An arginine stands out on this Costars family protein, offering a binder both a positive charge and a long flank to lean against, near a patch of leucine and valine. Every structure and binding effect described here is computed, not measured.

Target sequence: MNVEEEVGRLKEEIRRLGQQQQDGSCKVKFGVLFNDDRCANIFEALVGTLRAAKKRKVVTYDGELLLQGVHDNVEITLLPSAAAPA

Starting minibinder, 94 residues: MPRVKELITQILEVIRELINMGHDVQFFSEMEEYFKVMKKDPGKELQIFKNNVRQIVGLMERHIREEPASPEAFERLKKLLRLLKELRDELEKQ

Folding the sequences together gives this model.
């Protein structure tokens, strides 16, 4: 799966697992993503996919390196798709 | 776990060199902080540590492939990746 496909799938999974906000964004904790069995089967390296998505301004979150057991409660925000290409 | 702690020490030395060069400072500062904590007791949450090291190896492979680096930084990145892979392999023995 290429990086563009990885990021596209990540958006789908954040929408599935997260909470939609009134501004059109969607929020989910990092720990929810990495503990989900479906995400485990989709993403070979979830943290790498998240970093690629952040560099592309598809998601935002605090910090640069997300680590299991340390950053489980870090909130990942999927930015509204209305202003950017899917 | 003496071998694991030795590898973490070498990893921290290379990370510090990368930070001092100004190469991706925030990313490597966060990595440095994690390994400093794990050096104290790498067996406490061993499975989580194994998982994080696997993720960090993959991140470093992508970083080396995609991010520009000075020749000096590039040599340190290659050394760091070798040490991380060795750590991954050593942790699988534990």
């Amino acid at each position: 799966m290429n990086v563009e496909e990885e990021v596209g799938r990540l958006k789908e999974e954040i929408r599935r697992l997260g909470q939609q906000q009134q501004d059109g964004s969607c929020k989910v904790k990092f720990g929810v993503l990495f503990n989900d069995d479906r995400c485990a089967n989709i993403f070979e390296a979830l943290v790498g996919t998240l970093r690629a998505a952040k560099k592309r301004k598809v998601v935002t979150y605090d910090g640069e390196l997300l680590l299991q057991g340390v950053h489980d409660n870090v909130e990942i925000t999927l930015l509204p798709s209305a202003a950017a290409p899917a | 776990m003496p071998r694991v702690k030795e590898l973490i020490t070498q990893i921290l030395e290379v990370i510090r060199e990368l930070i001092n060069m100004g190469h991706d400072v925030q990313f490597f500062s966060e990595m440095e902080e994690y390994f400093k904590v794990m050096k104290k007791d790498p067996g406490k949450e061993l499975q989580i540590f194994k998982n994080n090291v696997r993720q960090i190896v993959g991140l470093m492979e992508r970083h080396i492939r995609e991010e520009p680096a000075s020749p000096e930084a590039f040599e340190r990145l290659k050394k760091l990746l070798r040490l991380l892979k060795e750590l991954r392999d050593e942790l699988e023995k534990q």

The binder meets the target mainly through helices 2 and 3. Each mutant is built from the best design so far, the parent, and compared with it. Residues belong to the binder unless marked as the target's.

## Positions 27 and 55

The mutant with F to E at position 27 and Q to L at position 55 is dropped, with weaker predicted binding. E27 forms a salt bridge with target R51 but gives up target L65, while L55 adds target F34. The lost hydrophobic contact may outweigh these additions.

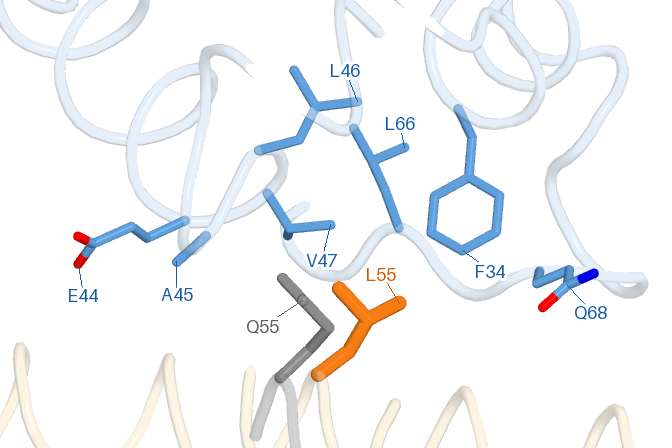
Q to L at position 55 near target F34 and V47, with the old side chain gray, the new orange and target residues blue. Throughout, dashed lines are the polar contacts of just the one model drawn; a bond that most other predictions lack is treated as absent in the text.

## Lysine at 59

According to the prediction, K in place of L at position 59 binds far worse than the parent. On helix 3, L59 rests against target V47 and G48; lysine yields no reliable pose. A charge probably suits this nonpolar spot poorly.

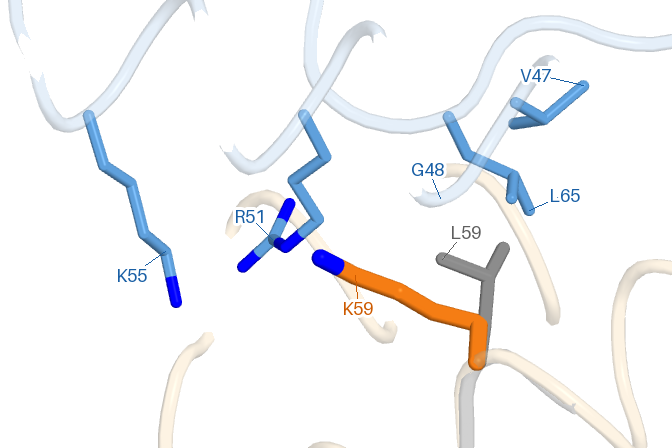
L to K at position 59, overlaid on the parent's pose, near target V47 and G48.

## Positions 24 and 55

With D to Q at position 24 and Q to Y at position 55, the modelled binder falls far behind the parent. Loop residue 24 loses its salt bridge to target R51. Y55 still touches target V47, but N51 and N52 lose contacts with target Q68, perhaps displaced by the ring.

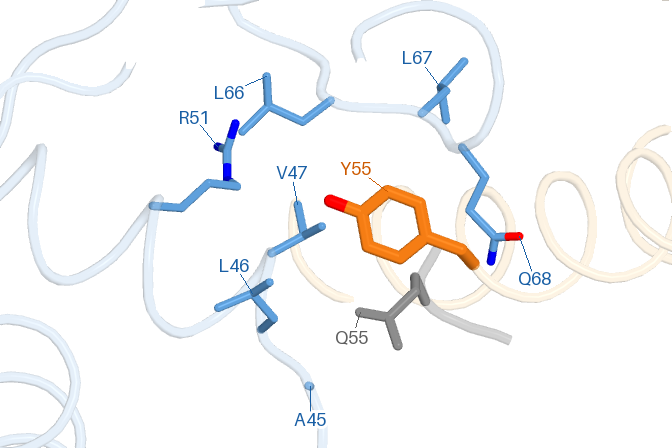
Q to Y at position 55 near target V47 and Q68.

## Methionine at 56, isoleucine at 59

The prediction for I to M at position 56 and L to I at position 59 is essentially no change, so the parent stays. Residue 56 only grazes the target either way, and I59 keeps target V47 while releasing G48.

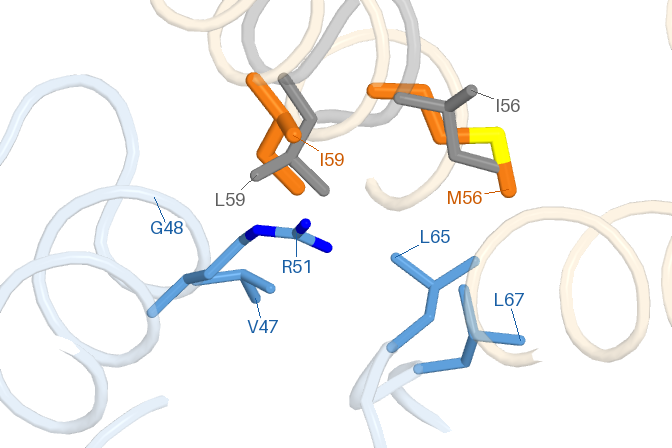
I to M at position 56 and L to I at position 59 near target V47 and L67.

## Glutamine at 30, arginine at 59

E to Q at position 30 with L to R at position 59 is dropped: predicted binding is much weaker. Q30 retains the hydrogen bonds to the target backbone. R59 pairs with target E64 but sits near target R51, and repulsion may explain why the pose shifts, separating D24 and F27 from that arginine.

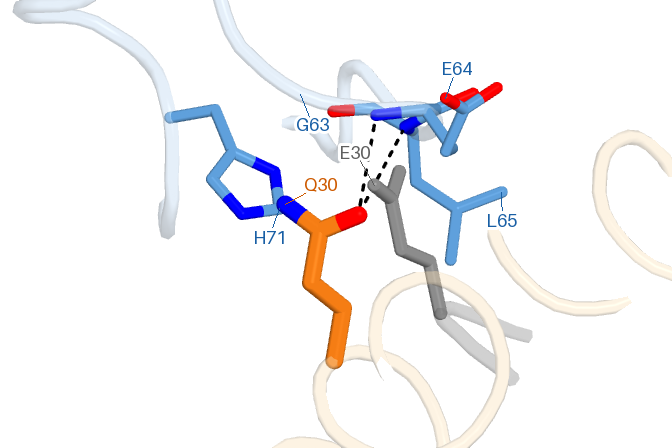
E to Q at position 30 near target E64 and L65.

## Positions 26 and 52

The mutant with Q to R at position 26 and N to Y at position 52 is predicted to bind far worse. Residue 26 nearly lets go of target E64. Y52 lies against target L67 and V70, which apparently cannot replace asparagine's hydrogen bond to the target Q68 backbone.

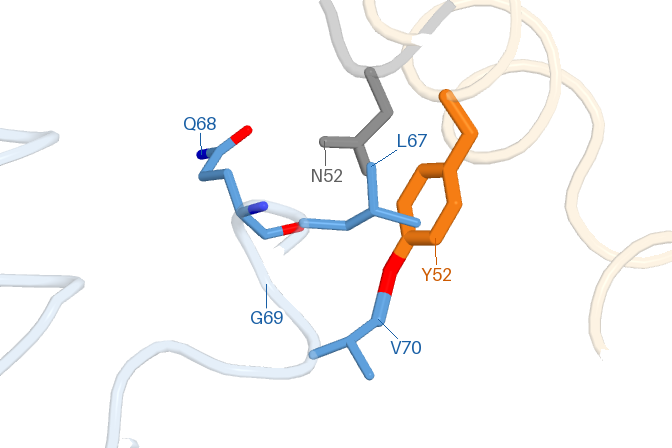
N to Y at position 52 near target L67, Q68 and V70.

## Valine at 59

With L to V at position 59, the binder is expected to outbind the parent, and replaces it. Valine keeps target V47 and releases G48, while R62 gains contact with target A52. The shorter side chain may let helix 3 settle differently.

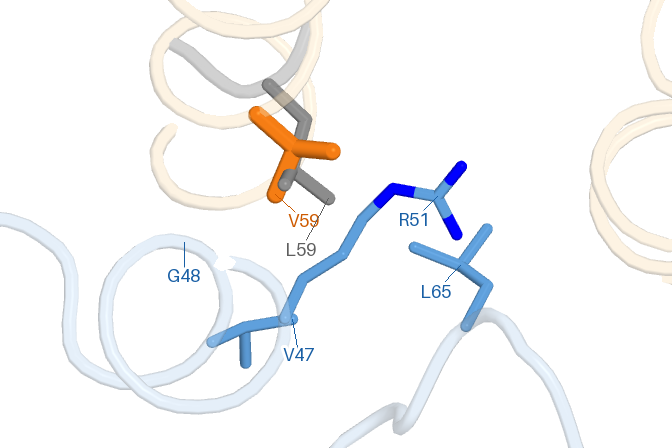
L to V at position 59 near target V47 and G48.

## Positions 27 and 66

The computed call for F to W at position 27 and E to V at position 66 is a large loss. W27 keeps the same partners, and residue 66 loses only a glancing contact. However, E30, I56 and R62 all lose packing, suggesting that the larger ring disturbs the fit.

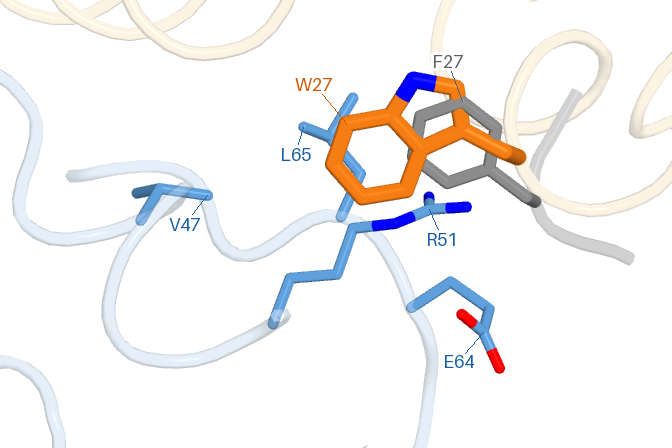
F to W at position 27 near target R51, E64 and L65.

## Histidine at 30

E to H at position 30 is dropped for poorer predicted binding. From helix 2, glutamate hydrogen-bonds to the backbone of target E64 and L65. Histidine still touches target E64 but makes neither bond, a likely cause.

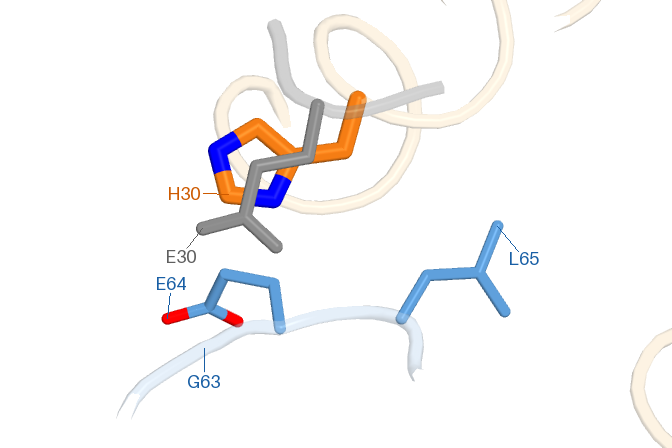
E to H at position 30 near target G63, E64 and L65.

## Positions 59 and 62

According to the prediction, V to P at position 59 with R to M at position 62 weakens binding greatly. Methionine forfeits the salt bridge to target E6 and the hydrogen bond to the target G48 backbone. Proline leaves target V47 and may also distort helix 3.

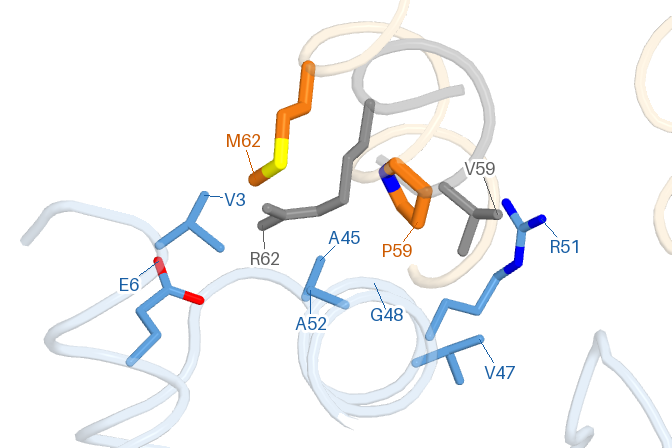
V to P at position 59 and R to M at position 62 near target E6 and G48.

## Positions 27 and 37

With F to L at position 27 and V to I at position 37, the mutant is predicted to outbind the parent, and both mutations carry forward. Like phenylalanine, L27 meets target R51, E64 and L65, while residue 37 makes no lasting contact. These unchanged contacts do not explain the gain.

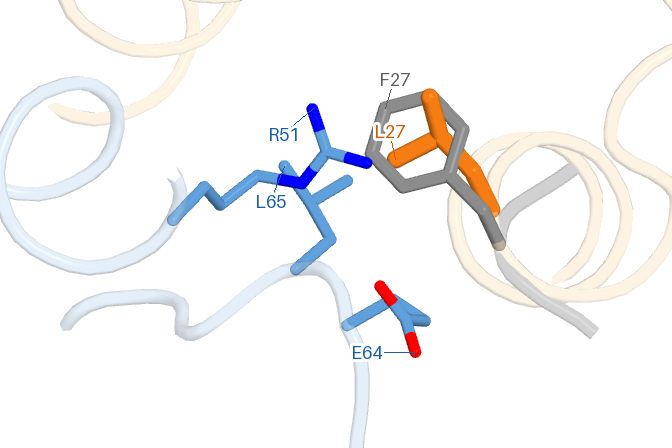
F to L at position 27 near target R51, E64 and L65.

## Valine at 73

The computed call for A to V at position 73 is no real change, and the parent stays. Neither side chain engages the target from this spot on helix 4.

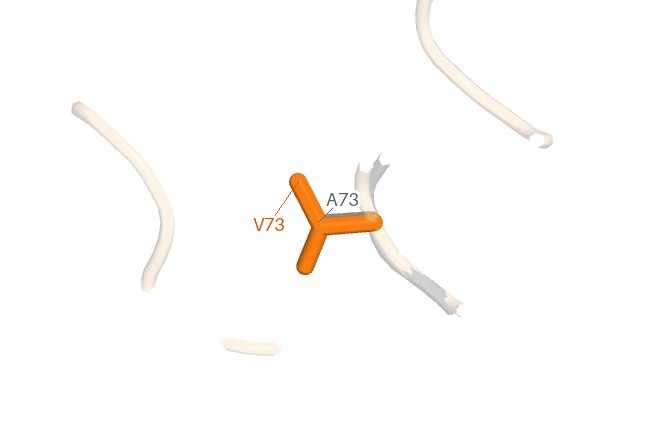
A to V at position 73, with no target residue close enough to draw.

## Aspartate at 30, isoleucine at 59

E to D at position 30 with V to I at position 59 is dropped, with far weaker modelled binding. D30 keeps the backbone hydrogen bonds and I59 keeps target V47, but residue 59 leaves target R51 and Q55 loses its bond to the target V47 backbone. The shorter acid may pull the interface out of alignment.

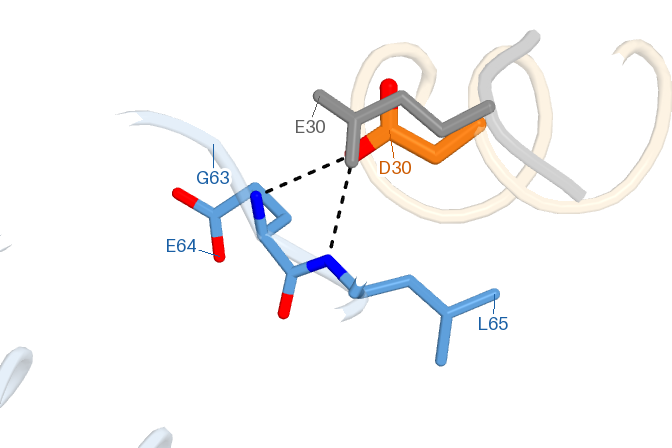
E to D at position 30 near target E64 and L65.

## Positions 24 and 62

The mutant with D to L at position 24 and R to S at position 62 is predicted to bind worse. Neither newcomer holds a steady contact, so the lost salt bridges to target R51 and E6 are the likely cost.

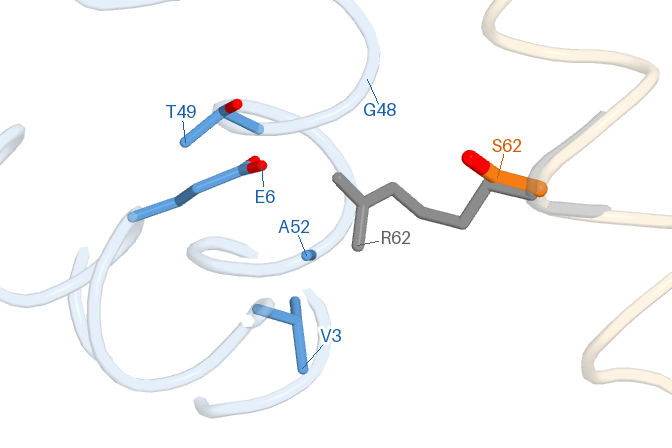
R to S at position 62 near target E6, G48 and A52.

## Positions 59 and 63

With V to L at position 59 and H to I at position 63, the modelled binder outperforms the parent and takes its place. L59 releases target V47 but stays on target R51. That arginine, which H63 only brushed, now rests against I63 rather than L27, and E67 switches its salt bridge to it from target K55. Nonpolar cover for its flank and another acid at its tip plausibly help.

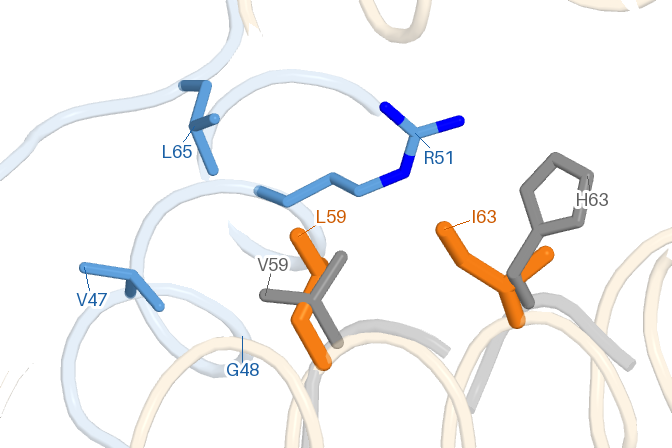
V to L at position 59 and H to I at position 63 near target R51.

## Glutamate at 56, tyrosine at 59

The prediction for I to E at position 56 and L to Y at position 59 is a large loss. Y59 adds contacts, including a hydrogen bond to target R51, but residue 56 loses its packing against target L65. A charge beside the target's leucines may be costly, as may tyrosine's bulk.

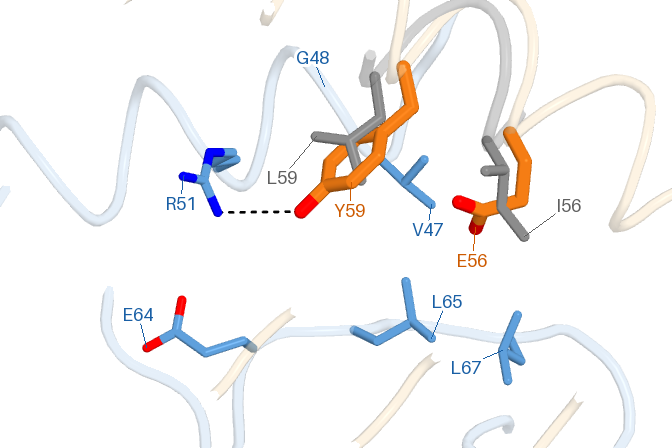
I to E at position 56 and L to Y at position 59 near target R51 and L65.

## Positions 48 and 52

I to Q at position 48 with N to H at position 52 is dropped, as computed binding weakens. H52 preserves the bond to the target Q68 backbone, but both positions lose packing on that residue, and N51 loses its hydrogen bond to it. The looser hold seems to outweigh contacts gained elsewhere.

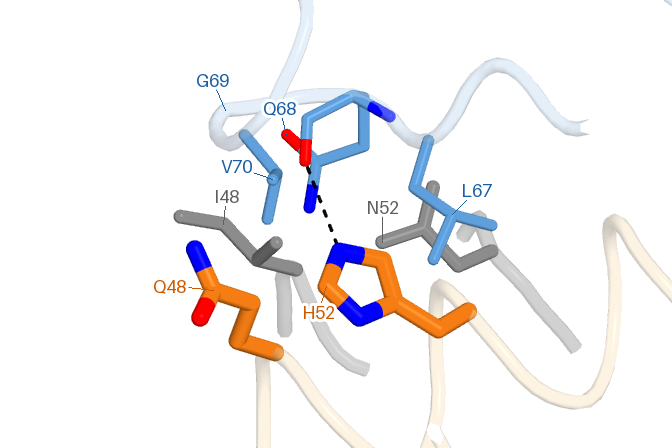
I to Q at position 48 and N to H at position 52 near target Q68.

## Positions 55 and 63

According to the prediction, Q to W at position 55 with I to W at position 63 binds far worse. W55 touches more of the target but trades hydrogen bonds to the backbone of target L46 and V47 for one to target E44. W63 hardly reaches target R51, and E67 returns to target K55. Extra bulk seems a poor substitute for fit.

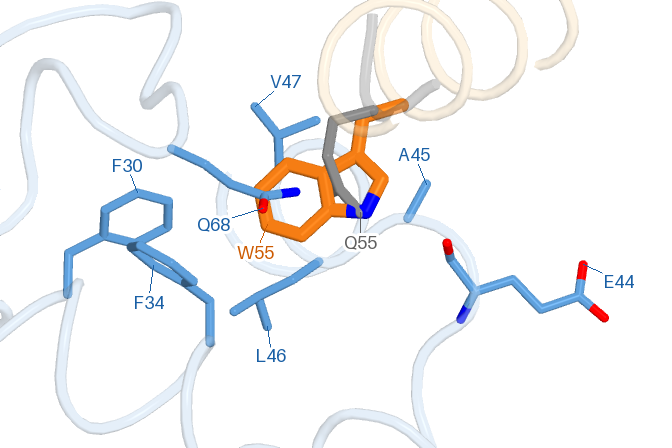
Q to W at position 55 near target F34, L46 and V47.

## Positions 39 and 72

With K to Y at position 39 and E to G at position 72, the binder is expected to roughly match the parent, which stays. Neither position makes a lasting target contact before or after.

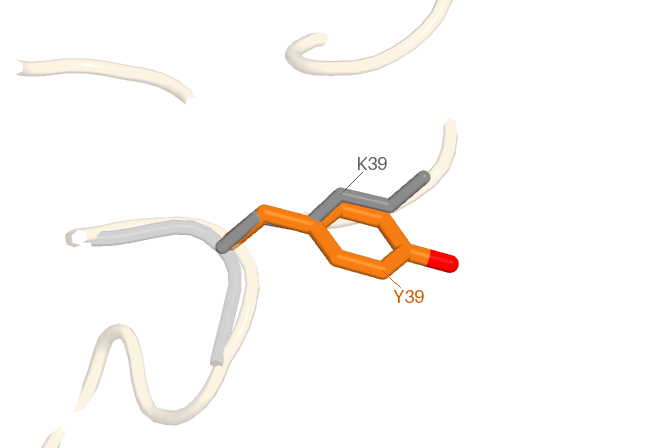
K to Y at position 39, with no target residue close enough to draw.

## What this target wants

The best design carries F to L at position 27, V to I at position 37 and H to I at position 63, with leucine restored at 59. It is predicted to bind far better than the start, with a confidently modelled interface.

Final sequence: MPRVKELITQILEVIRELINMGHDVQLFSEMEEYFKIMKKDPGKELQIFKNNVRQIVGLMERIIREEPASPEAFERLKKLLRLLKELRDELEKQ

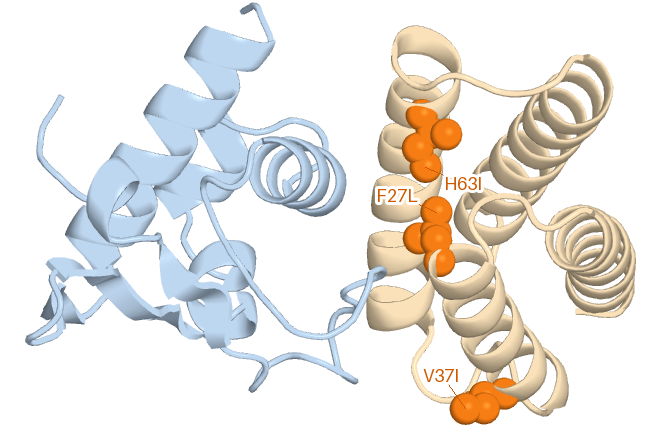
The final complex, with the target pale blue, the binder pale orange and side chains that differ from the start as orange spheres.

The predictions favor surrounding target R51 with aliphatic side chains at 59 and 63 and acids at 24 and 67. At 59, valine beats leucine in the starting design, yet leucine returns alongside I63, so the choice may depend on its neighbors. Target L65 and L67 suit hydrophobic partners, here L27, M31, Y34 and I56.

The favored polar anchors reach the target's backbone: E30 to target E64 and L65, N52 to target Q68, Q55 to target L46 and V47, and R62 to target G48. R62 also pairs with target E6, while I48 and N51 help hold target Q68.

The predictions argue against positive charge or proline at 59, acids at 27 or 56, replacing the polar anchors, and tryptophan or tyrosine where tried at 27, 52, 55, 59 and 63. Most of these warnings come from paired mutations, so the blame for any single one remains uncertain.